# A minibinder interface on a ribonuclease P protein component

Target, the ribonuclease P protein component of a Lentisphaerota bacterium: MTGTGAHVPDPQACATTASSPPVRCCLPRSVRLTSRQYREVFDAGRSVAGRYMVIWSKPAEGTAHRVGVVTSKRSLHTAVERNRARRLMREAFRLNHHTLRDGVDLILIARSRIVDAGGRAVADDFLAICRRVGLCRKEPGPC

Starting binder, 65 residues: GDEELIKDIEKLIELLLDGKPDKNFKRRYKKAYKEIAKKYGLSPEEVAKAKKKVLYEILKDDMDD

Co-folded model of the target and the binder:
Amino acid sequence: MTGTGAHVPDPQACATTASSPPVRCCLPRSVRLTSRQYREVFDAGRSVAGRYMVIWSKPAEGTAHRVGVVTSKRSLHTAVERNRARRLMREAFRLNHHTLRDGVDLILIARSRIVDAGGRAVADDFLAICRRVGLCRKEPGPC
Amino acid sequence: GDEELIKDIEKLIELLLDGKPDKNFKRRYKKAYKEIAKKYGLSPEEVAKAKKKVLYEILKDDMDD
């Protein structure tokens, strides 16, 4: 008869040696597109324009979701704008890729109006595009 | 020549990336697309292929690794 939640994430499930090597494998390769995959997505994929970005998408084998984010110096003239656009698009993907169905390769290309957007607006745009192309799962998980 | 086509495709891409996302945007984009096809005697698929190549060239230096 315990009334408390046994809620806490198990630290041992996450315990790796804290050798603090600066190069621990913190960046899963399955998230980034390679140069060849960029070309394949442009060649064989479909594109849909939203309010703040254009998304090119192509099905991929397996379950991985991979993304490339791209900005254009013609549309976003300063490095600050381009870096912010990349952050916004990466965050939109990071927070929402669990809602996507099968393996998919995505290229997210900033539109110039992204400079006027906040992170929530960019994430909503990402999801709206993905729903429109049929990439979202029917039951987006209980998370 | 090819240089003129490339410049017209670059303007199409500028419309795609910089155009206001209003309700007339799709119509303006479609019209510009069709005008390129007509001007150069290309099918829509040939215009799309040219667009993909020009877009890649514009963006390749800004891609993540």

The site on the target combined a hydrophobic surface (Y38 and F42 on a helix; V54, W56, V70 and I109 on strands) with polar, largely basic surroundings, including the T71 to S75 loop, R86 and the R111 to R113 segment. The binder met it mainly through helix 1, the following loop and helix 3. Every structure and binding outcome described here was computed, and none was measured.

## Helix 1 and helix 3 along the T71 to S75 loop

Round 1 introduced E14->D, and binding was expected to increase relative to the running best, then the starting design. The glutamate in binder helix 1 had only grazed target R74, whereas the aspartate formed a salt bridge with it. The shorter side chain probably held its charge in a better place, although binder D64 lost a backbone hydrogen bond to target Y38. The edit was carried forward.

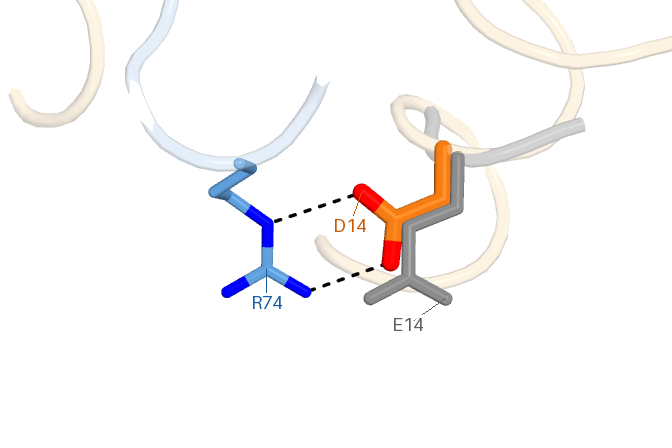
Binder edit E14->D beside target R74, with the old side chain in gray, the new one in orange and the target in blue. Here and below, any dashes link polar atoms that lie close in one sampled model; the text goes by what most predictions agree on, which may be fewer bonds.

After L15->K/I58->V in round 2, the binder was predicted to hold the target more loosely than the running best did. In helix 1, L15 had brushed target R111, and lysine made no lasting contact. In helix 3, I58 had packed against target R74, which the smaller valine hardly reached. Target S72 also exchanged binder L59 for D62 as a partner. Either reduced packing or a new positive charge near a basic surface could have been responsible, and neither edit was kept.

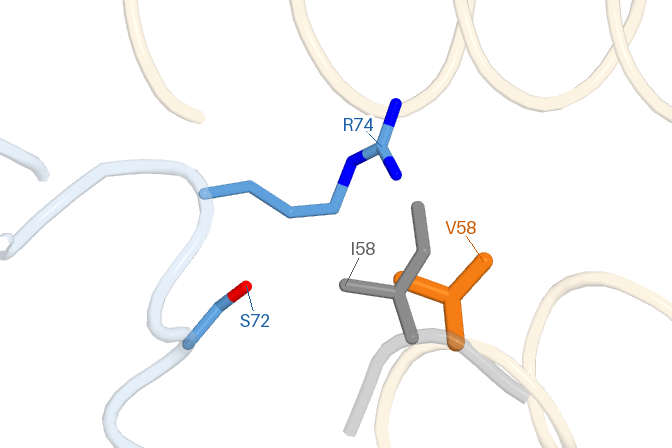
Binder edit I58->V with target S72 and R74.

Judged against the running best, D62->Y in round 3 conferred diminished predicted binding. Near the end of binder helix 3, D62 had both packed against target T71 and hydrogen-bonded to it. Tyrosine lay against T71 and S72 without that bond, while binder D18 and L59 lost their packing on target S75 and S72, respectively. A bulky, neutral ring seemed a poor substitute for a small acid here, and D62 stayed.

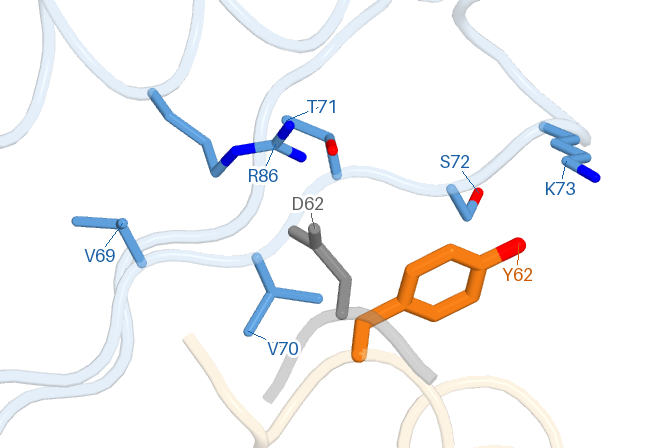
Binder edit D62->Y with target V69, V70, T71, S72, K73 and R86.

## Helix 3 on the aromatic surface

Computationally, the binder carrying L55->D in round 4 bound very unfavorably compared with the running best. L55, in helix 3, had rested on the rings of target F42 and W56. With aspartate, the complex could not be modelled with confidence, so no new contacts could be assigned. Burying a carboxylate against nonpolar rings strips it of water with little compensation, which may explain the size of the loss. Leucine was retained.

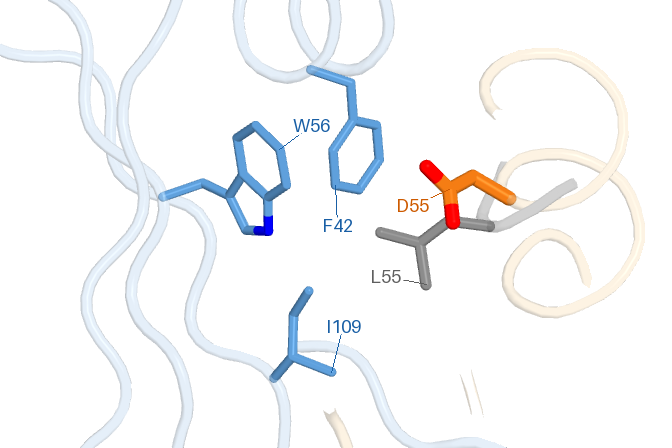
Binder edit L55->D with target F42, W56 and I109.

When K52->R/Y56->F was put into the binder in round 5, predicted affinity rose. Both positions lie in helix 3. K52 had hydrogen-bonded to the backbone of target D43, whereas arginine packed against F42, D43 and W56 of the target, as its broad, flat guanidinium group is suited to do. Phenylalanine at binder position 56 kept the tyrosine's contacts with target R39 and F42, suggesting that the hydroxyl was dispensable. The gain could not be assigned to either edit alone, and both entered the running best.

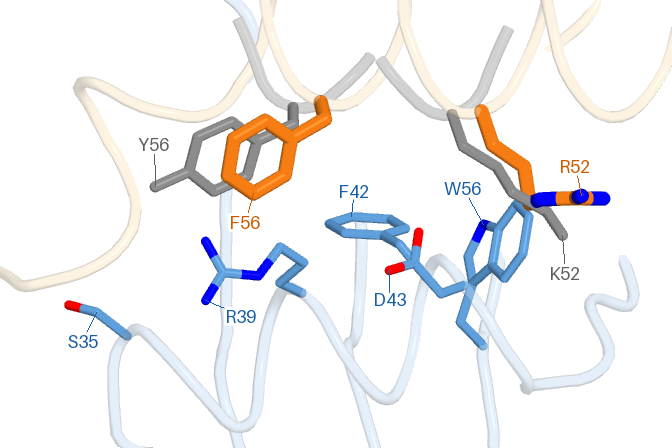
Binder edits K52->R/Y56->F with target S35, R39, F42, D43 and W56.

In round 6, the prediction for P21->T/F56->W was unfavorable relative to the running best. P21, in the loop after binder helix 1, had packed against target R51 and R113; threonine instead hydrogen-bonded to R111. The larger ring at binder position 56 left target R39 and F42 for S35 and Y38, and binder D62 lost a hydrogen bond to the backbone of target T71. This round alone could not separate the two edits, and the pair was dropped.

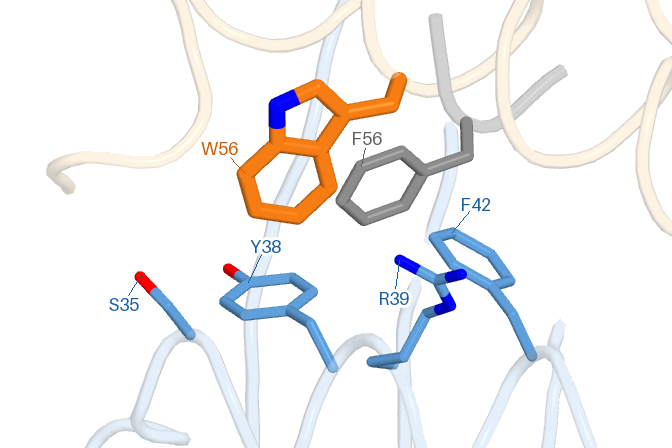
Binder edit F56->W with target S35, Y38, R39 and F42.

## Acidic side chains near the helix ends

With D18->S in round 7, binding was expected to stay level with the running best. At the end of binder helix 1, D18 had packed against target S75 and hydrogen-bonded to S112. Serine only skimmed these residues and R74, while binder D62 gained packing on target V70. The aspartate's contacts may have been worth little more than the water they displaced. With no gain from the edit, D18 remained.

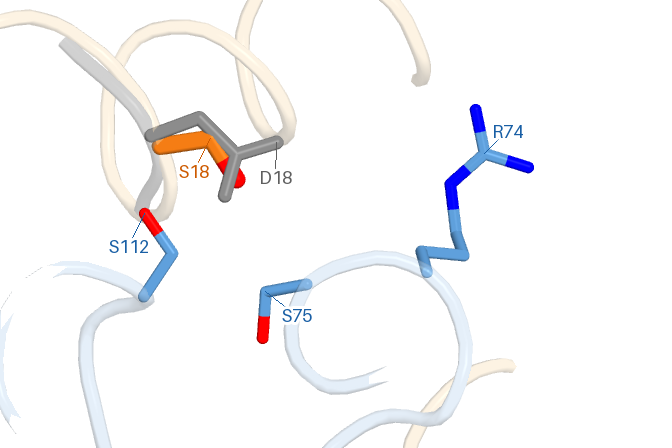
Binder edit D18->S with target R74, S75 and S112.

After D62->E in round 8, the modelled binder held the target less tightly than the running best did. By this stage D62 had a salt bridge to target R86 and hydrogen bonds to both the side chain and backbone of target T71. Glutamate preserved the salt bridge and the packing on T71 but lost both hydrogen bonds. As with tyrosine, the likely cost was the short-range polar fit to T71, which charge alone did not replace. The edit was discarded.

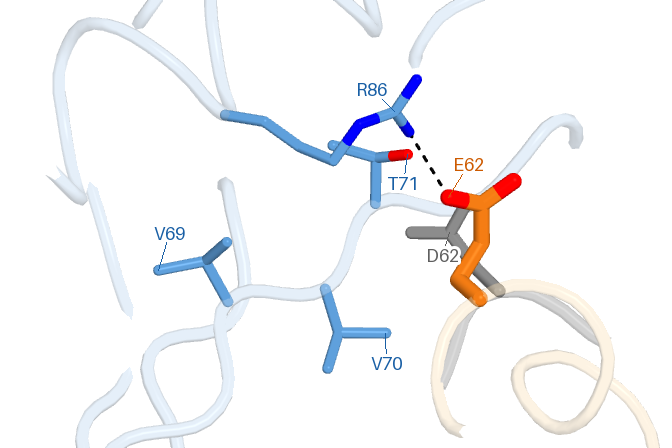
Binder edit D62->E with target V69, V70, T71 and R86.

## Around target W56 and R111

Compared with the running best, L55->I in round 9 conferred weaker predicted binding and was not adopted. Isoleucine packed against target F42 and W56 just as leucine had, so the contacts did not explain the result. Its branch next to the backbone may have fitted the rings, or the binder's own helix, less well. Together with round 4, this suggested that the position was sensitive to shape as well as polarity.

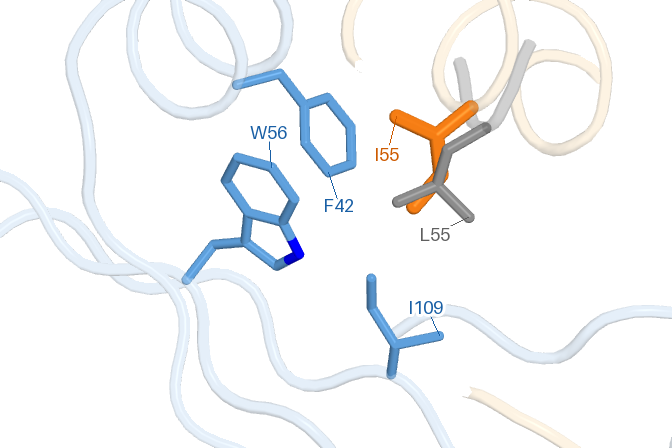
Binder edit L55->I with target F42, W56 and I109.

In the calculations for round 10, the binder carrying K51->S bound comparably to the running best. K51, in helix 3, had made only glancing contact with target W56, and serine made no persistent contact. The position appeared to be peripheral, and the lysine was left in place.

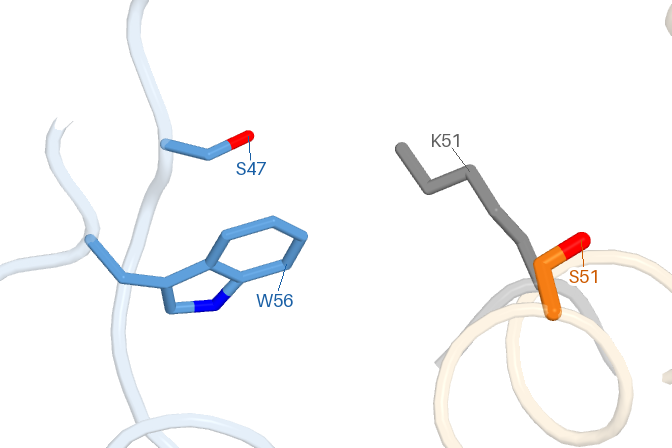
Binder edit K51->S with target S47 and W56.

When P21->T was put into the binder alone in round 11, predicted affinity held. The proline's packing against target R51 and R113 gave way to faint contact with R111 and R113, so that packing seemed to contribute little. The result also pointed to F56->W as the likelier cause of the loss in round 6, though an effect of the combination remained possible. The running best kept P21.

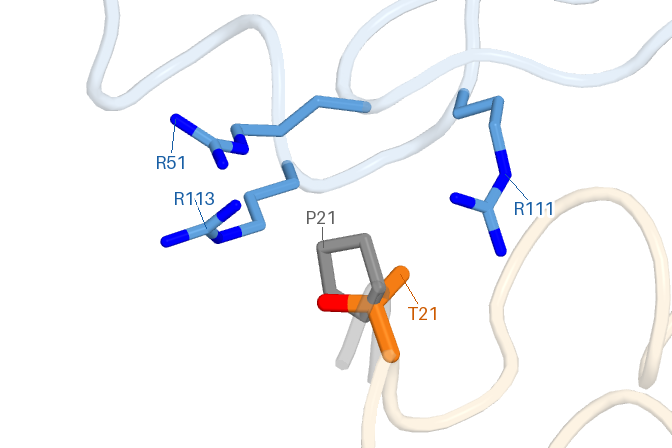
Binder edit P21->T with target R51, R111 and R113.

For L17->Y in round 12, the computed effect on binding was strongly unfavorable against the running best. L17, near the end of helix 1, had packed against target I109 and formed a backbone-to-backbone hydrogen bond with S112. Tyrosine kept both, and added packing on target V54 and a hydrogen bond to target W56. However, binder P21 lost contact with target R51, and binder L59 with target S72. The larger, more polar side chain may have wedged the surfaces apart, but these changes hardly accounted for so large a loss. Leucine stayed.

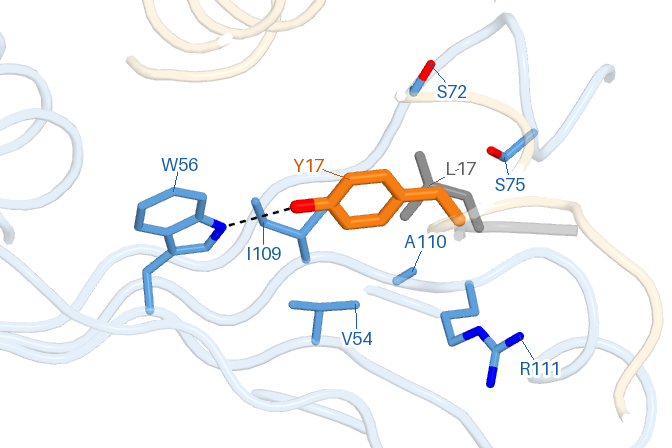
Binder edit L17->Y with target V54, W56, S72, S75, I109, A110 and R111.

## The edges of the interface

With M63->L in round 13, binding was expected to decrease relative to the running best. At the end of binder helix 3, methionine had reached target Y38, F42 and V70, whereas leucine reached only Y38 and V70. Binder D62 also lost its packing on target T71, although binder K51 gained some on target W56. The long, flexible methionine probably spanned this surface better in this pose, and it was kept.

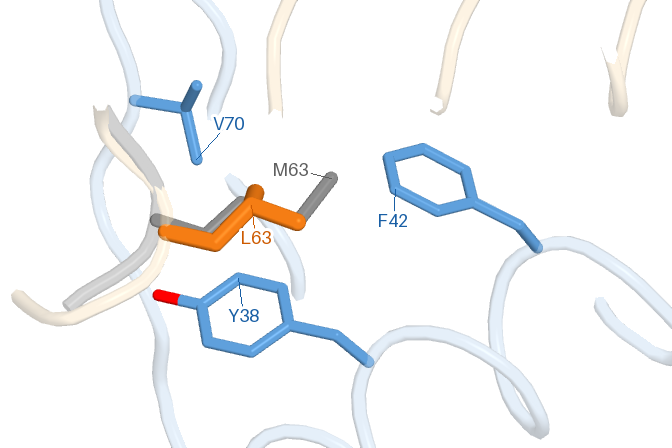
Binder edit M63->L with target Y38, F42 and V70.

After L15->W/R52->Q in round 14, the binder was predicted to hold the target far more loosely than the running best did, and its pose changed. Tryptophan in helix 1 made no steady contact, where leucine had grazed target R111. Glutamine in helix 3 gave up the arginine's packing on target F42, D43 and W56, and lay only loosely near S35 and R39. Losing the arginine was a plausible cause, but the bulky tryptophan could also have disturbed the binder. Neither edit was carried forward.

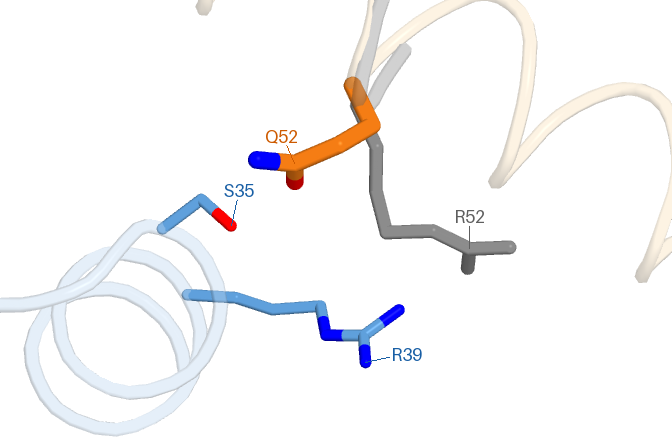
Binder edit R52->Q with target S35 and R39, the old binder laid onto the new pose.

Judged against the running best, E10->W in round 15 conferred improved predicted binding. E10, in helix 1, had formed a salt bridge with target R74 in the starting design but by now scarcely reached it. Tryptophan packed against R74, plausibly through the attraction between an aromatic face and a cation. The contacts of helix 3 shifted too: binder I58 moved from target R74 to S72, binder L59 moved from target V70 and S72 to Y38, and binder D61 gained packing on target K73. This variant became the running best.

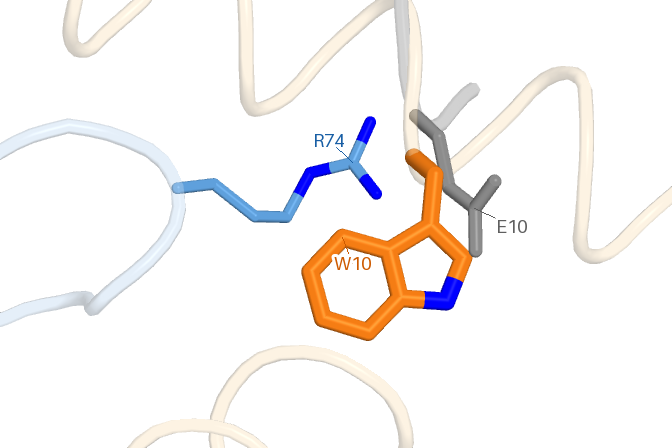
Binder edit E10->W with target R74.

Computationally, the binder carrying M63->I in round 16 bound about as well as the running best. Since the introduction of W10, binder M63 no longer had a steady target contact, and isoleucine had none either. The contrast with round 13 suggested that this position mattered when it lay against the target, although the substitutions also differed. M63 remained.

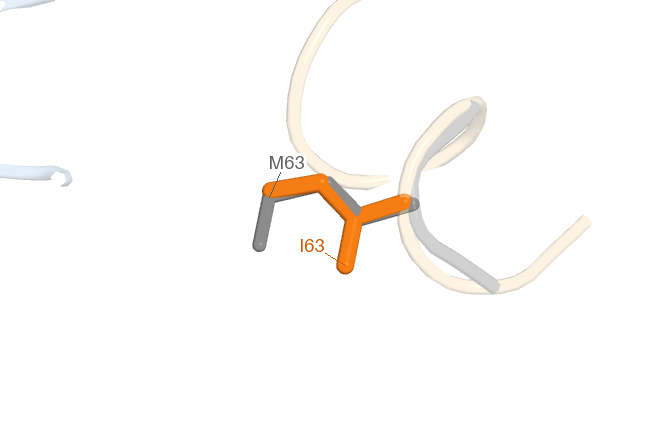
Binder edit M63->I, with no target residue near enough to be drawn.

When D18->N/G19->A was put into the binder in round 17, predicted affinity fell sharply. Asparagine kept the hydrogen bond to target S75 but lost the packing there and the bond to S112. Alanine, in the loop after helix 1, kept the glycine's backbone hydrogen bond to target R111, while binder D65 lost contact with target K73. Since serine had been tolerated at position 18, strain from replacing glycine in a turn was a reasonable suspect, but neither edit was tested alone. Both were discarded.

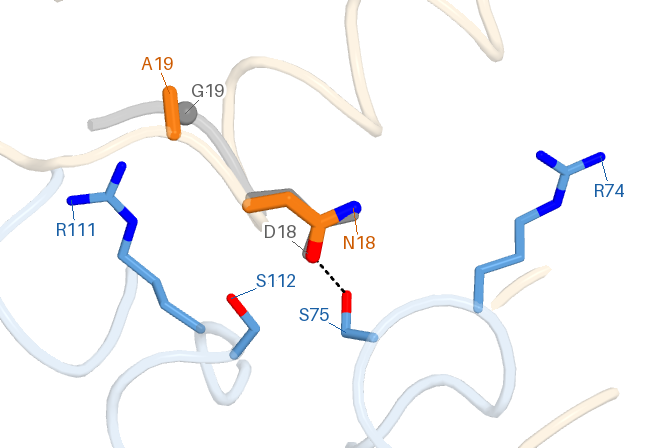
Binder edits D18->N/G19->A with target R74, S75, R111 and S112.

## The interface as a whole

The best design overall came from round 15 and carried E10->W/E14->D/K52->R/Y56->F. It was predicted to bind far better than the starting design, with a confidently modelled interface.

Final binder: GDEELIKDIWKLIDLLLDGKPDKNFKRRYKKAYKEIAKKYGLSPEEVAKAKRKVLFEILKDDMDD

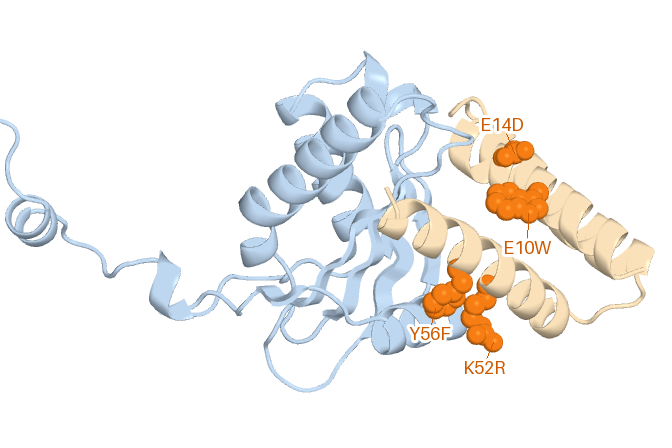
The final complex, with the target in pale blue, the binder in pale orange and the side chains that differ from the start as orange spheres.

On the target's hydrophobic surface, the predictions favored leucine at binder position 55, against F42 and W56, and at position 17, against I109. Beside these, they favored binder R52 and F56 as a pair, both packed on target F42, with the arginine also forming a salt bridge to target D43. On the basic side, they favored tryptophan at binder position 10 and aspartate at 14 for target R74, and aspartate at 62, which could engage both T71 and R86 of the target. Binder L16, L17 and G19 supplied backbone hydrogen bonds to target R111 and S112.

Serine at binder position 18 or 51 and threonine at 21 made little predicted difference, as did isoleucine at 63 once that position had left the interface. The predictions argued against aspartate or isoleucine at 55, tyrosine at 17, the longer glutamate or tyrosine at 62, leucine at 63 while it faced the target, and probably tryptophan at 56. They also disfavored the pairs L15->K/I58->V, L15->W/R52->Q and D18->N/G19->A, without establishing which member of each was responsible.